Biochemist: The binder covers a mostly helical surface of an anti-sigma factor antagonist from Actinomycetota, where nonpolar patches lie beside basic side chains.

The target is MDLRLDVSEQDGWSVLQVGGEIDVATAPRLREQLLKLVNDQRYSIVVDLEAVDFIDSTGLGVLIGARKRVRLHDGDVKLICTEPRIVKVFEITGLDQVFQIHPSLDDAVAG

The starting minibinder is SPFFQYAIRLAIETDDDEEIFRELKREYKKSGSTEEEVLKVLQMMGYVYDDEEWFAEKFRELIN

Predicted starting complex, target first:
Amino acid sequence: MDLRLDVSEQDGWSVLQVGGEIDVATAPRLREQLLKLVNDQRYSIVVDLEAVDFIDSTGLGVLIGARKRVRLHDGDVKLICTEPRIVKVFEITGLDQVFQIHPSLDDAVAG
Amino acid sequence: SPFFQYAIRLAIETDDDEEIFRELKREYKKSGSTEEEVLKVLQMMGYVYDDEEWFAEKFRELIN
Repeated sequence: MDLRLDVSEQDGWSVLQVGGEIDVATAPRLREQLLKLVNDQRYSIVVDLEAVDFIDSTGLGVLIGARKRVRLHDGDVKLICTEPRIVKVFEITGLDQVFQIHPSLDDAVAG
Repeated sequence: SPFFQYAIRLAIETDDDEEIFRELKREYKKSGSTEEEVLKVLQMMGYVYDDEEWFAEKFRELIN
């Protein structure tokens, strides 16, 4: 299973670009990278899902857990996602009311 | 699914994994959710609370 993870920064936000499939086989790697950011006291995180082909409940759990951790420090986890099939996953679970989902990095960091 | 949405609300609002399992067990009994859906929810919770093995054990307890 290929999961691609790349970290960058823009306007005070740590940007984690994710590509491939997020499932039980790859979710531990996603969690590890997010925990590295939190451990480095980076509490303003954007997770870019534009290259993600699939996300299951374990991936959702990783994102929720990361959000809970950064919220303890008044931070946030914002998402970038435009693919309707992936956005629908967040809509049917109600997570679109929990996460800010933006169409682009510029939009996500403007707030 | 209503069961999954309920689980999400619990995850957002609650930090106590024993309380989470107690509430999910109660909702499962009345919701008619499948074992597959329950497994997905408990696996998700393992990642939310970084305790996959505890929730795997709770799944086995629940279906037996």

How are edits to the binder judged?

Structural biologist: Structures and outcomes alike are computed, not measured. Each round is compared with the baseline, the best design so far.

Biochemist: The opening round makes isoleucine 8 to leucine, tyrosine 47 to glutamate and glutamate 52 to arginine.

Structural biologist: Ile8, in helix 1, touches target Leu95. Tyr47, in helix 3, lies across target Ala27, Pro28, Arg31, Thr58, Gly61 and Val62, while Glu52, in helix 4, pairs with that arginine. The variant ranks worse. Leu8 adds target Thr93 and Glu47 pairs with Arg31, but losing the ring and putting Arg52 near a positive charge may outweigh that.

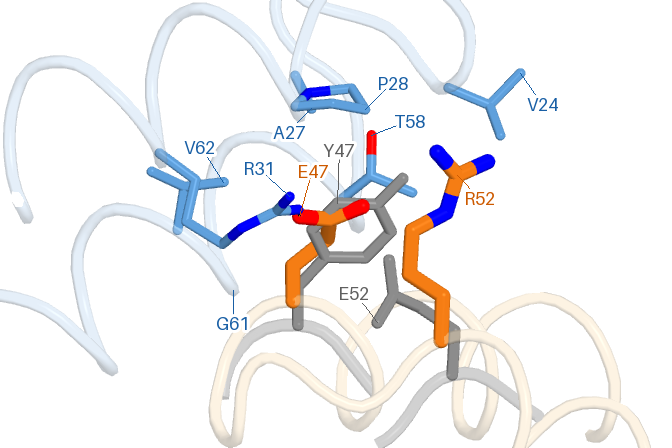
Tyrosine 47 to glutamate and glutamate 52 to arginine near target Pro28 and Arg31, with old side chains gray, new ones orange and target residues blue. The close-ups each come from a single predicted structure, whose polar contacts are dashed; a bond that most other predictions lack is treated as absent in the text.

Biochemist: What about isoleucine 8 to threonine, methionine 44 to tryptophan and glycine 46 to tyrosine?

Structural biologist: Ile8 meets target Leu95; in helix 3, Met44 rests on target Ser57 and Gly46 grazes Arg31. This is far inferior by the score. No reliable complex emerges, so crowding by the new rings is only a guess.

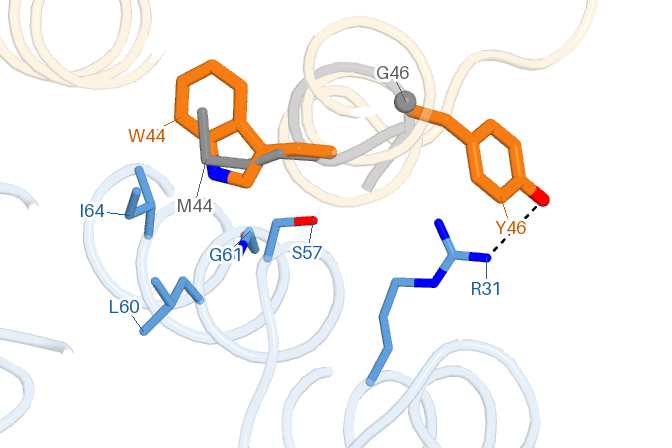
Methionine 44 to tryptophan and glycine 46 to tyrosine, with target Arg31, Ser57 and Leu60.

Biochemist: And isoleucine 12 to valine with tyrosine 47 to asparagine?

Structural biologist: Ile12, in helix 1, contacts target Val98, and Tyr47 covers its broad patch. The pair is predicted to be harmful. Val12 keeps its contact. Asn47 hydrogen-bonds to target Arg31 but leaves Ala27 and Pro28, probably being too short to cover them.

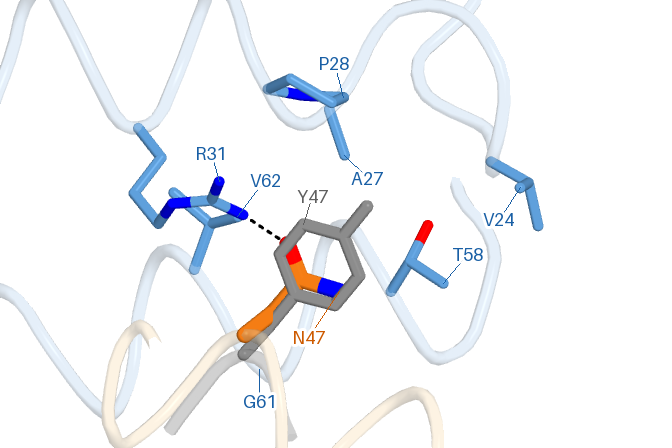
Tyrosine 47 to asparagine, with target Ala27, Pro28 and Arg31.

Biochemist: Next come phenylalanine 4 to leucine, threonine 14 to tyrosine and lysine 40 to arginine.

Structural biologist: Phe4, in helix 1, sits against target Ser57, Leu60 and Thr93. Loop residue Thr14 brushes target Lys68, and Lys40, in helix 3, has a backbone hydrogen bond with target Ser57. The variant ranks about the same, and the baseline stays. Leu4 and Arg40 make only glancing contact, perhaps offset by Tyr14's backbone bond with Lys68.

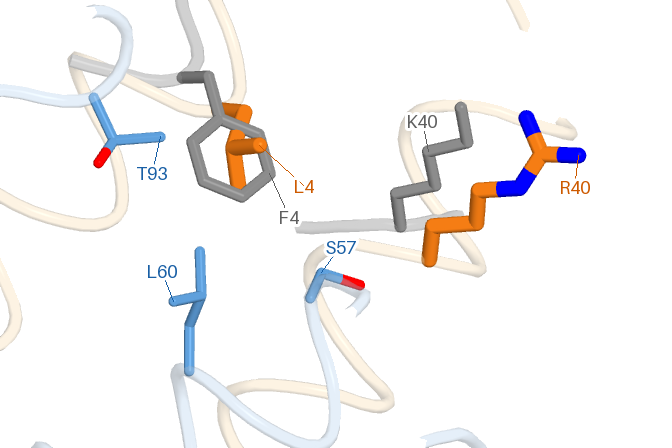
Phenylalanine 4 to leucine and lysine 40 to arginine, with target Ser57, Leu60 and Thr93.

Biochemist: Suppose lysine 40 to arginine comes with valine 38 to isoleucine.

Structural biologist: Lys40 has that bond with target Ser57; Val38, also in helix 3, has no stable partner on the target. The result is superior by the score and becomes the baseline. Ile38 still makes no lasting contact and Arg40 only skims Ser57, so the contacts don't explain the gain.

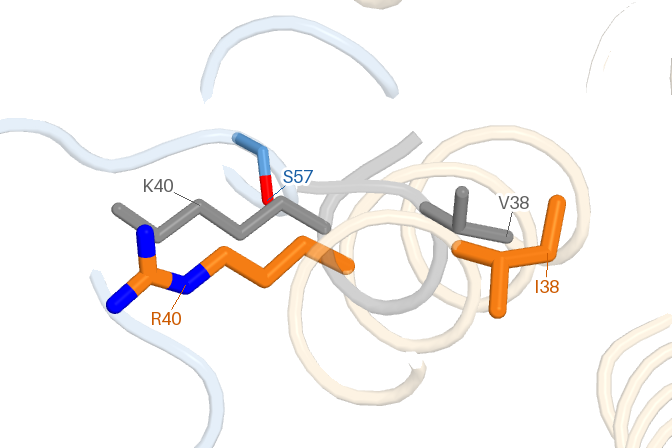
Lysine 40 to arginine and valine 38 to isoleucine, with target Ser57.

Biochemist: What follows from glutamine 5 to arginine and tyrosine 49 to phenylalanine?

Structural biologist: Gln5, in helix 1, hydrogen-bonds to the backbone of target Ile92, and Tyr49, in helix 3, leans on target Lys68. The pair is predicted to be helpful, and both edits carry forward. Arg5 keeps the bond and lies against target Thr93. Phe49 stays on Lys68, which gains a backbone bond with binder Ile12. Arginine's reach may suit the exposed backbone, though either edit could be responsible.

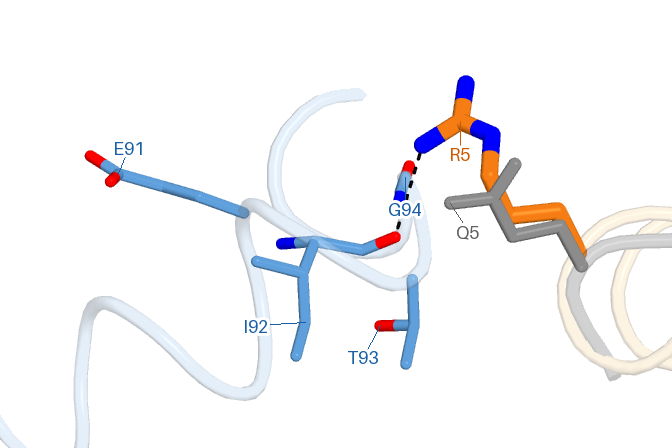
Glutamine 5 to arginine, with target Glu91, Ile92 and Thr93.

Biochemist: Then alanine 11 to glycine, threonine 14 to arginine and glutamate 52 to arginine?

Structural biologist: In this baseline, Ala11 of helix 1 and Thr14 both have backbone bonds with target Lys68, and Glu52 pairs with target Arg31. The variant ranks far worse. All those interactions disappear, along with binder Ile12's bond. Glycine may loosen the helix end that holds Lys68, and Arg52 cannot replace an acid.

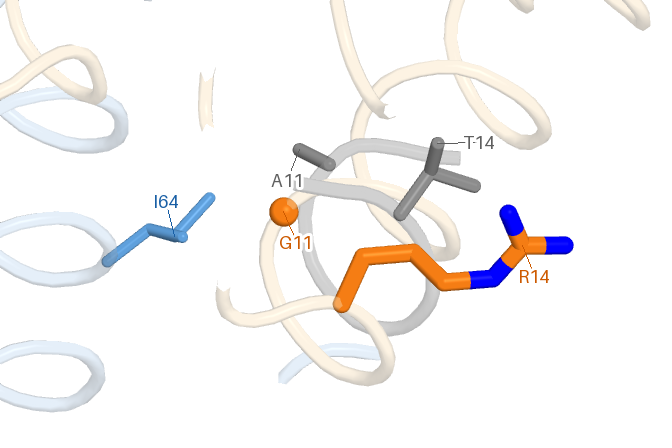
Alanine 11 to glycine and threonine 14 to arginine, with target Ile64.

Biochemist: How do arginine 5 to threonine and isoleucine 12 to phenylalanine fare?

Structural biologist: Arg5 engages target Ile92 and Thr93; Ile12 touches target Ile64 and Val98 besides bonding with Lys68. Together the edits are predicted to be very harmful. Thr5 seems too short to keep its hydrogen bond. Phe12 contacts the same residues, but the backbone bonds from binder positions 12 and 14 vanish, suggesting the ring disturbs that turn.

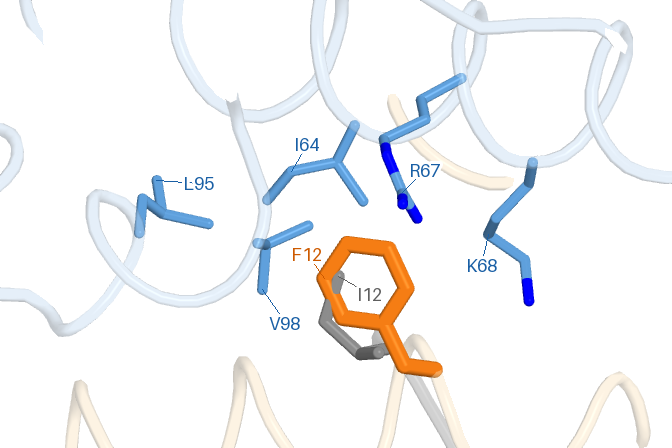
Isoleucine 12 to phenylalanine, with target Ile64, Lys68 and Val98.

Biochemist: Consider glutamine 43 to serine, tyrosine 47 to phenylalanine and glutamate 52 to proline.

Structural biologist: Gln43, in helix 3, grazes target Thr58, while Tyr47 and Glu52 both engage target Arg31. By the score, this is inferior. Ser43 still grazes Thr58, and Phe47 keeps the patch except for Arg31, which Pro52 also abandons. Losing hold of that arginine is a plausible cause.

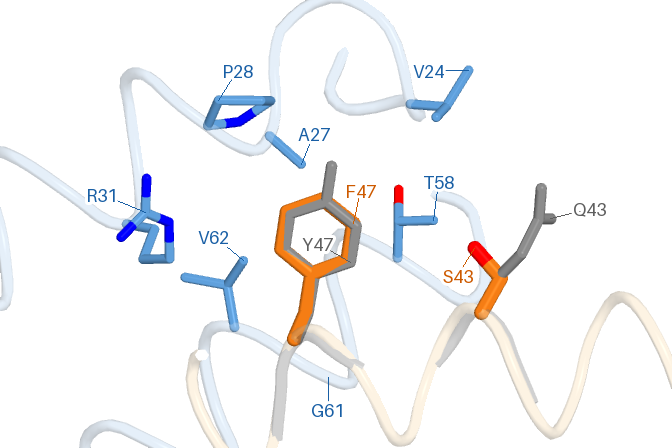
Tyrosine 47 to phenylalanine and glutamine 43 to serine, with target Arg31, Thr58 and Val62.

Biochemist: And arginine 5 to methionine with valine 48 to alanine?

Structural biologist: Arg5 bonds to target Ile92, and Val48, in helix 3, nestles against target Gly61, Ile64 and Lys68. This ranks much worse. Met5 touches target Thr93 but cannot donate that hydrogen bond. Ala48 loses steady contact, probably leaving a gap mid-interface.

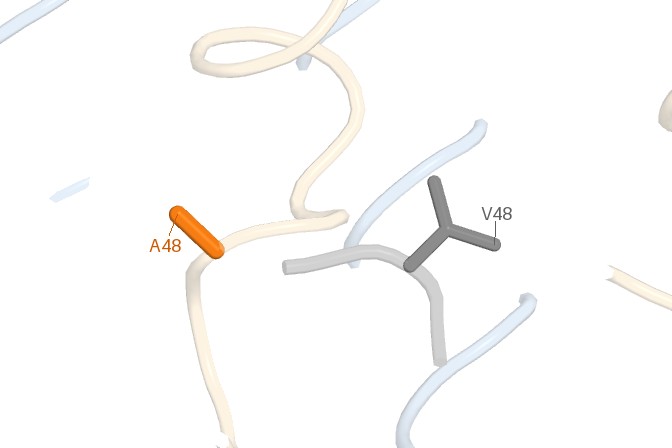
Valine 48 to alanine, with the old binder laid onto the new pose and no target residue close enough to draw.

Biochemist: What of methionine 44 to glycine and tyrosine 47 to histidine?

Structural biologist: Met44 lies on target Ser57, a helical turn from Tyr47 and its patch. The edits are predicted to be severely harmful. The binder cannot be placed with confidence; glycine may destabilize helix 3, while histidine offers less nonpolar surface.

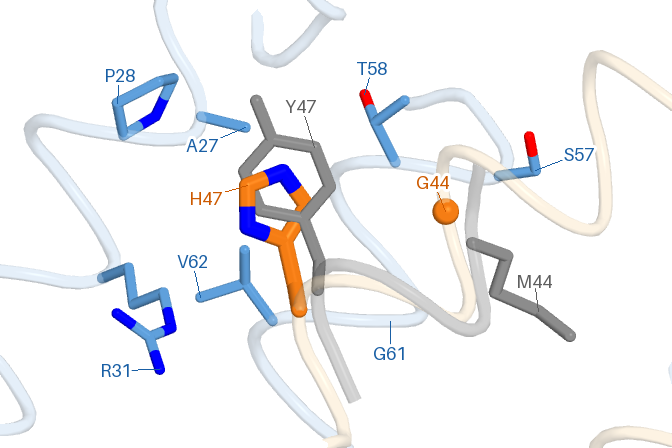
Tyrosine 47 to histidine and methionine 44 to glycine, with target Arg31, Ser57 and Val62.

Biochemist: Now isoleucine 12 to valine, valine 48 to phenylalanine and phenylalanine 49 to valine.

Structural biologist: Ile12 spans target Ile64 and Val98, Val48 meets target Gly61, Ile64 and Lys68, and Phe49 flanks that lysine. The variant is far inferior by the score. Val12 retains only Val98, Phe48 leaves Gly61, and Val49 loses contact. A ring at 48 may prop the helices apart, since binder Asp50 also loses target Arg31.

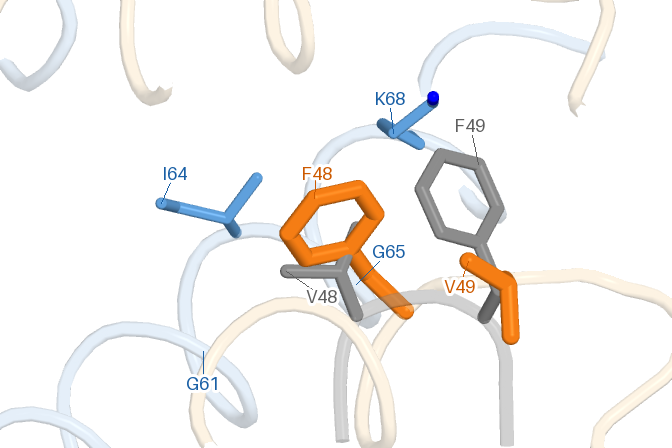
Valine 48 to phenylalanine and phenylalanine 49 to valine, with target Gly61, Ile64 and Lys68.

Biochemist: What happens with tyrosine 47 to leucine and aspartate 50 to leucine?

Structural biologist: Tyr47 covers its patch, and Asp50, in the loop after helix 3, forms a salt bridge with target Arg31. The pair ranks far worse. Both leucines make backbone bonds with Arg31, but Leu47 leaves target Ala27, Pro28 and Gly61, and Leu50 touches target Arg69. Removing polar side chains around Arg31 may shift the binder.

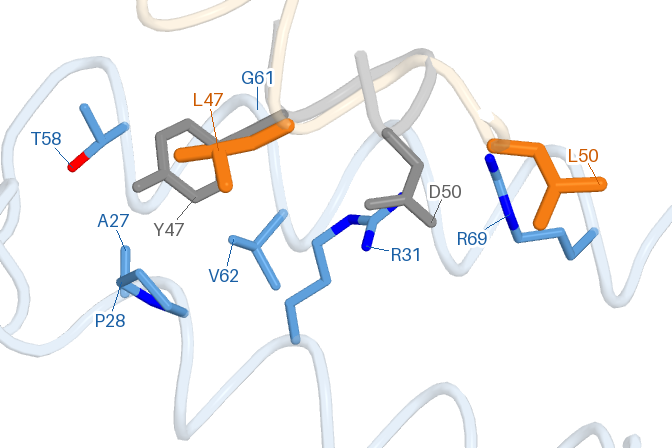
Tyrosine 47 to leucine and aspartate 50 to leucine, with target Arg31, Val62 and Arg69.

Biochemist: And isoleucine 8 to valine, threonine 14 to lysine and aspartate 50 to asparagine?

Structural biologist: These residues meet target Leu95, Lys68 and Arg31, respectively. The combination ranks better, giving a new baseline. Val8 and Lys14 preserve the old contacts, Asn50 trades the salt bridge for a hydrogen bond, and binder Arg5 also reaches the backbone of target Glu91. A neutral polar group apparently suffices at 50, though no single edit can take the credit.

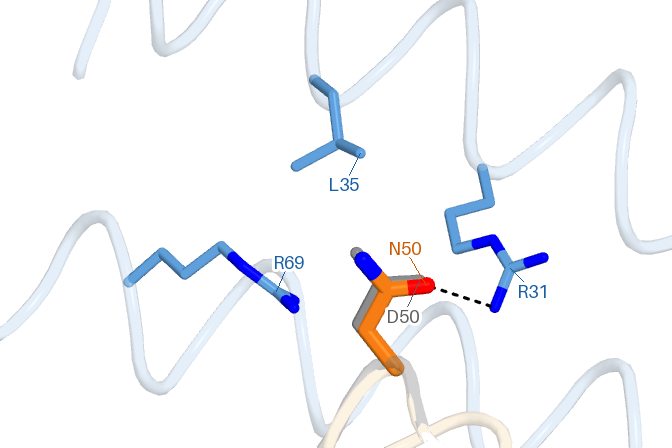
Aspartate 50 to asparagine, with target Arg31, Leu35 and Arg69.

Biochemist: Take leucine 10 to valine, isoleucine 12 to valine and tyrosine 47 to asparagine.

Structural biologist: Leu10, in helix 1, has no steady target contact; Ile12 and Tyr47 sit on their usual patches. The set is predicted to be very harmful. Val10 stays uninvolved, Val12 keeps only target Val98, and Asn47 only target Gly61 and Val62. Binder Asn50 loses target Arg31 too, so the smaller side chains seem to unsettle their neighbors.

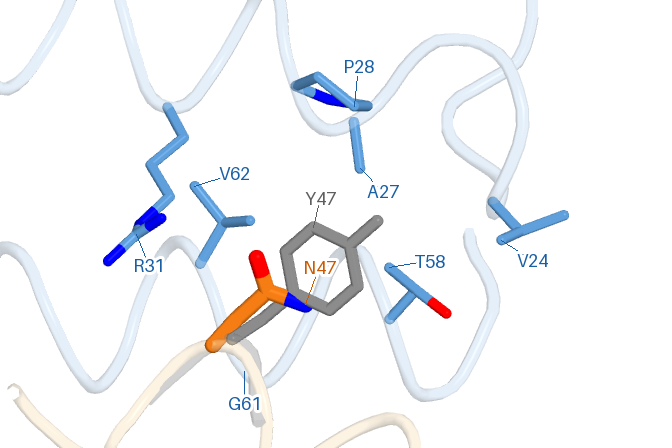
Tyrosine 47 to asparagine, with target Arg31, Gly61 and Val62.

Biochemist: How about arginine 5 to lysine with tyrosine 47 to leucine?

Structural biologist: Arg5 bonds to the backbone of target Glu91 and Ile92, and Tyr47 spans its patch. The pair is predicted to be harmless, with no clear gain, so the baseline stands. Lys5 loses those bonds, but Leu47 keeps everything except target Pro28, and binder Val48 gains a backbone bond with target Arg69. Leucine can apparently supply much of the ring's packing here.

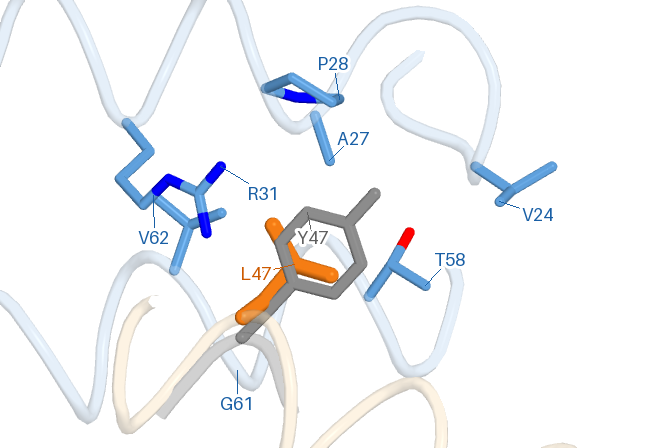
Tyrosine 47 to leucine, with target Ala27, Pro28 and Arg31.

Biochemist: And the binder's leucine 24 to alanine and lysine 58 to glutamate?

Structural biologist: They lie in helices 2 and 4, neither in lasting contact with the target. The variant ranks far worse and yields no dependable complex. Interface contacts cannot explain this; the binder's own fold may suffer.

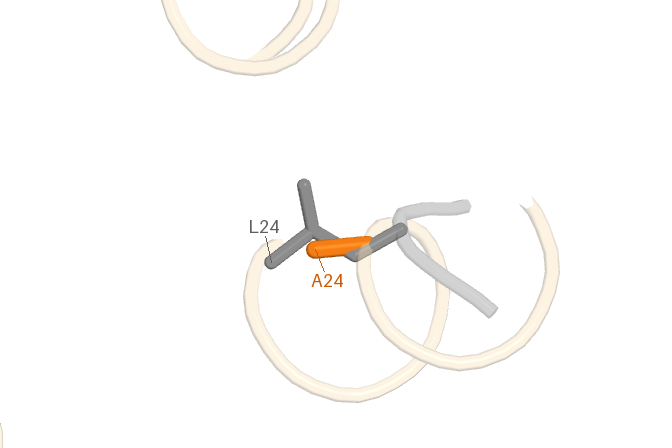
Leucine 24 to alanine, with the variant laid onto the earlier design's pose and no target residue close enough to draw.

Biochemist: What about arginine 9 to glutamine with tyrosine 47 to asparagine?

Structural biologist: Arg9, in helix 1, has no regular target partner, unlike Tyr47. The score finds this far inferior. Gln9 stays clear of the target, while Asn47 bonds to target Arg31 but gives up Ala27, Pro28 and Thr58. Again, a hydrogen bond seems a poor exchange for broad packing.

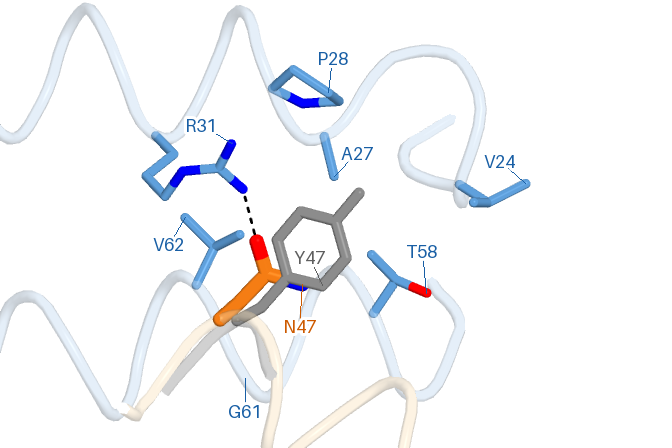
Tyrosine 47 to asparagine, with target Pro28, Arg31 and Thr58.

Biochemist: And lysine 14 to tryptophan with valine 48 to tyrosine?

Structural biologist: Lys14 has a backbone bond with target Lys68, and Val48 fits against target Gly61, Ile64 and Lys68. This ranks much worse, with no trustworthy placement of the binder. Tyrosine may be too large at 48, though tryptophan could contribute.

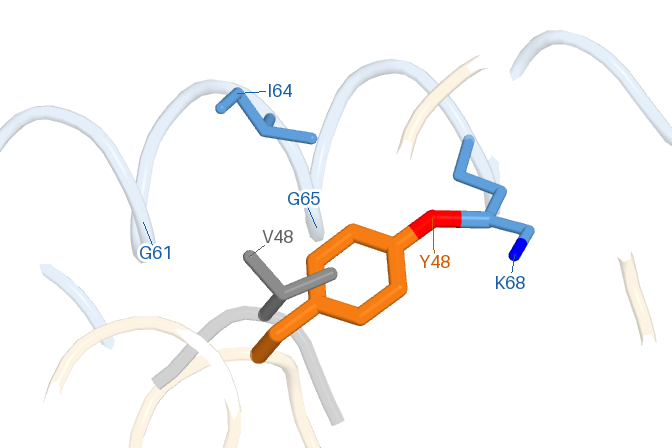
Valine 48 to tyrosine, with target Gly61, Ile64 and Lys68.

Biochemist: Which design is best overall?

Structural biologist: The baseline from round 14, which ranks far better than the start and has a confidently predicted interface. It carries Arg5, Val8, Lys14, Ile38, Arg40, Phe49 and Asn50.

Its sequence is SPFFRYAVRLAIEKDDDEEIFRELKREYKKSGSTEEEILRVLQMMGYVFNDEEWFAEKFRELIN

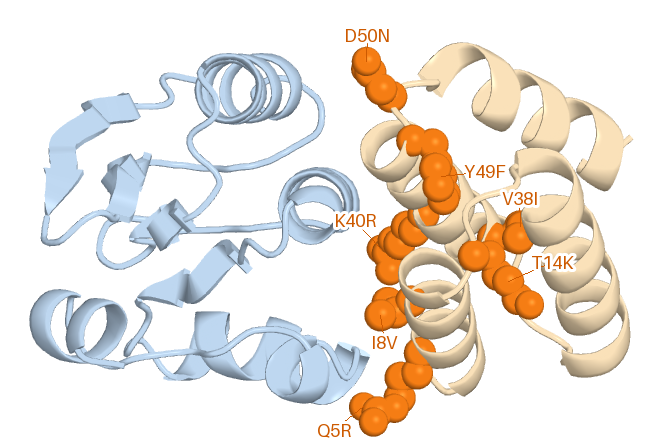
The final complex, with the target pale blue, the binder pale orange and side chains that differ from the start as orange spheres.

Biochemist: So what does this target want from a binder?

Structural biologist: Edits always come in groups, so each preference is an inference. On binder helix 3, the predictions favor broad nonpolar coverage at 47, from tyrosine or sometimes leucine, compact valine at 48 against target Gly61 and Ile64, and a ring at 49 beside target Lys68. Met44 stays on target Ser57. Target Arg31 suits polar partners, here Asn50 and Glu52.

On helix 1, they favor arginine at 5 for the backbone of target Glu91 and Ile92, and branched nonpolar residues at 8 and 12 for target Leu95 and Val98. Backbone groups at binder positions 11, 12 and 14 hold Lys68, alongside a salt bridge from Asp15.

They disfavor small polar or acidic residues at 47, shrinking or enlarging 48, arginine or proline at 52, and glycine at 11 or 44. Even positions away from the target, such as the binder's Leu24 and Lys58, may not be free to change.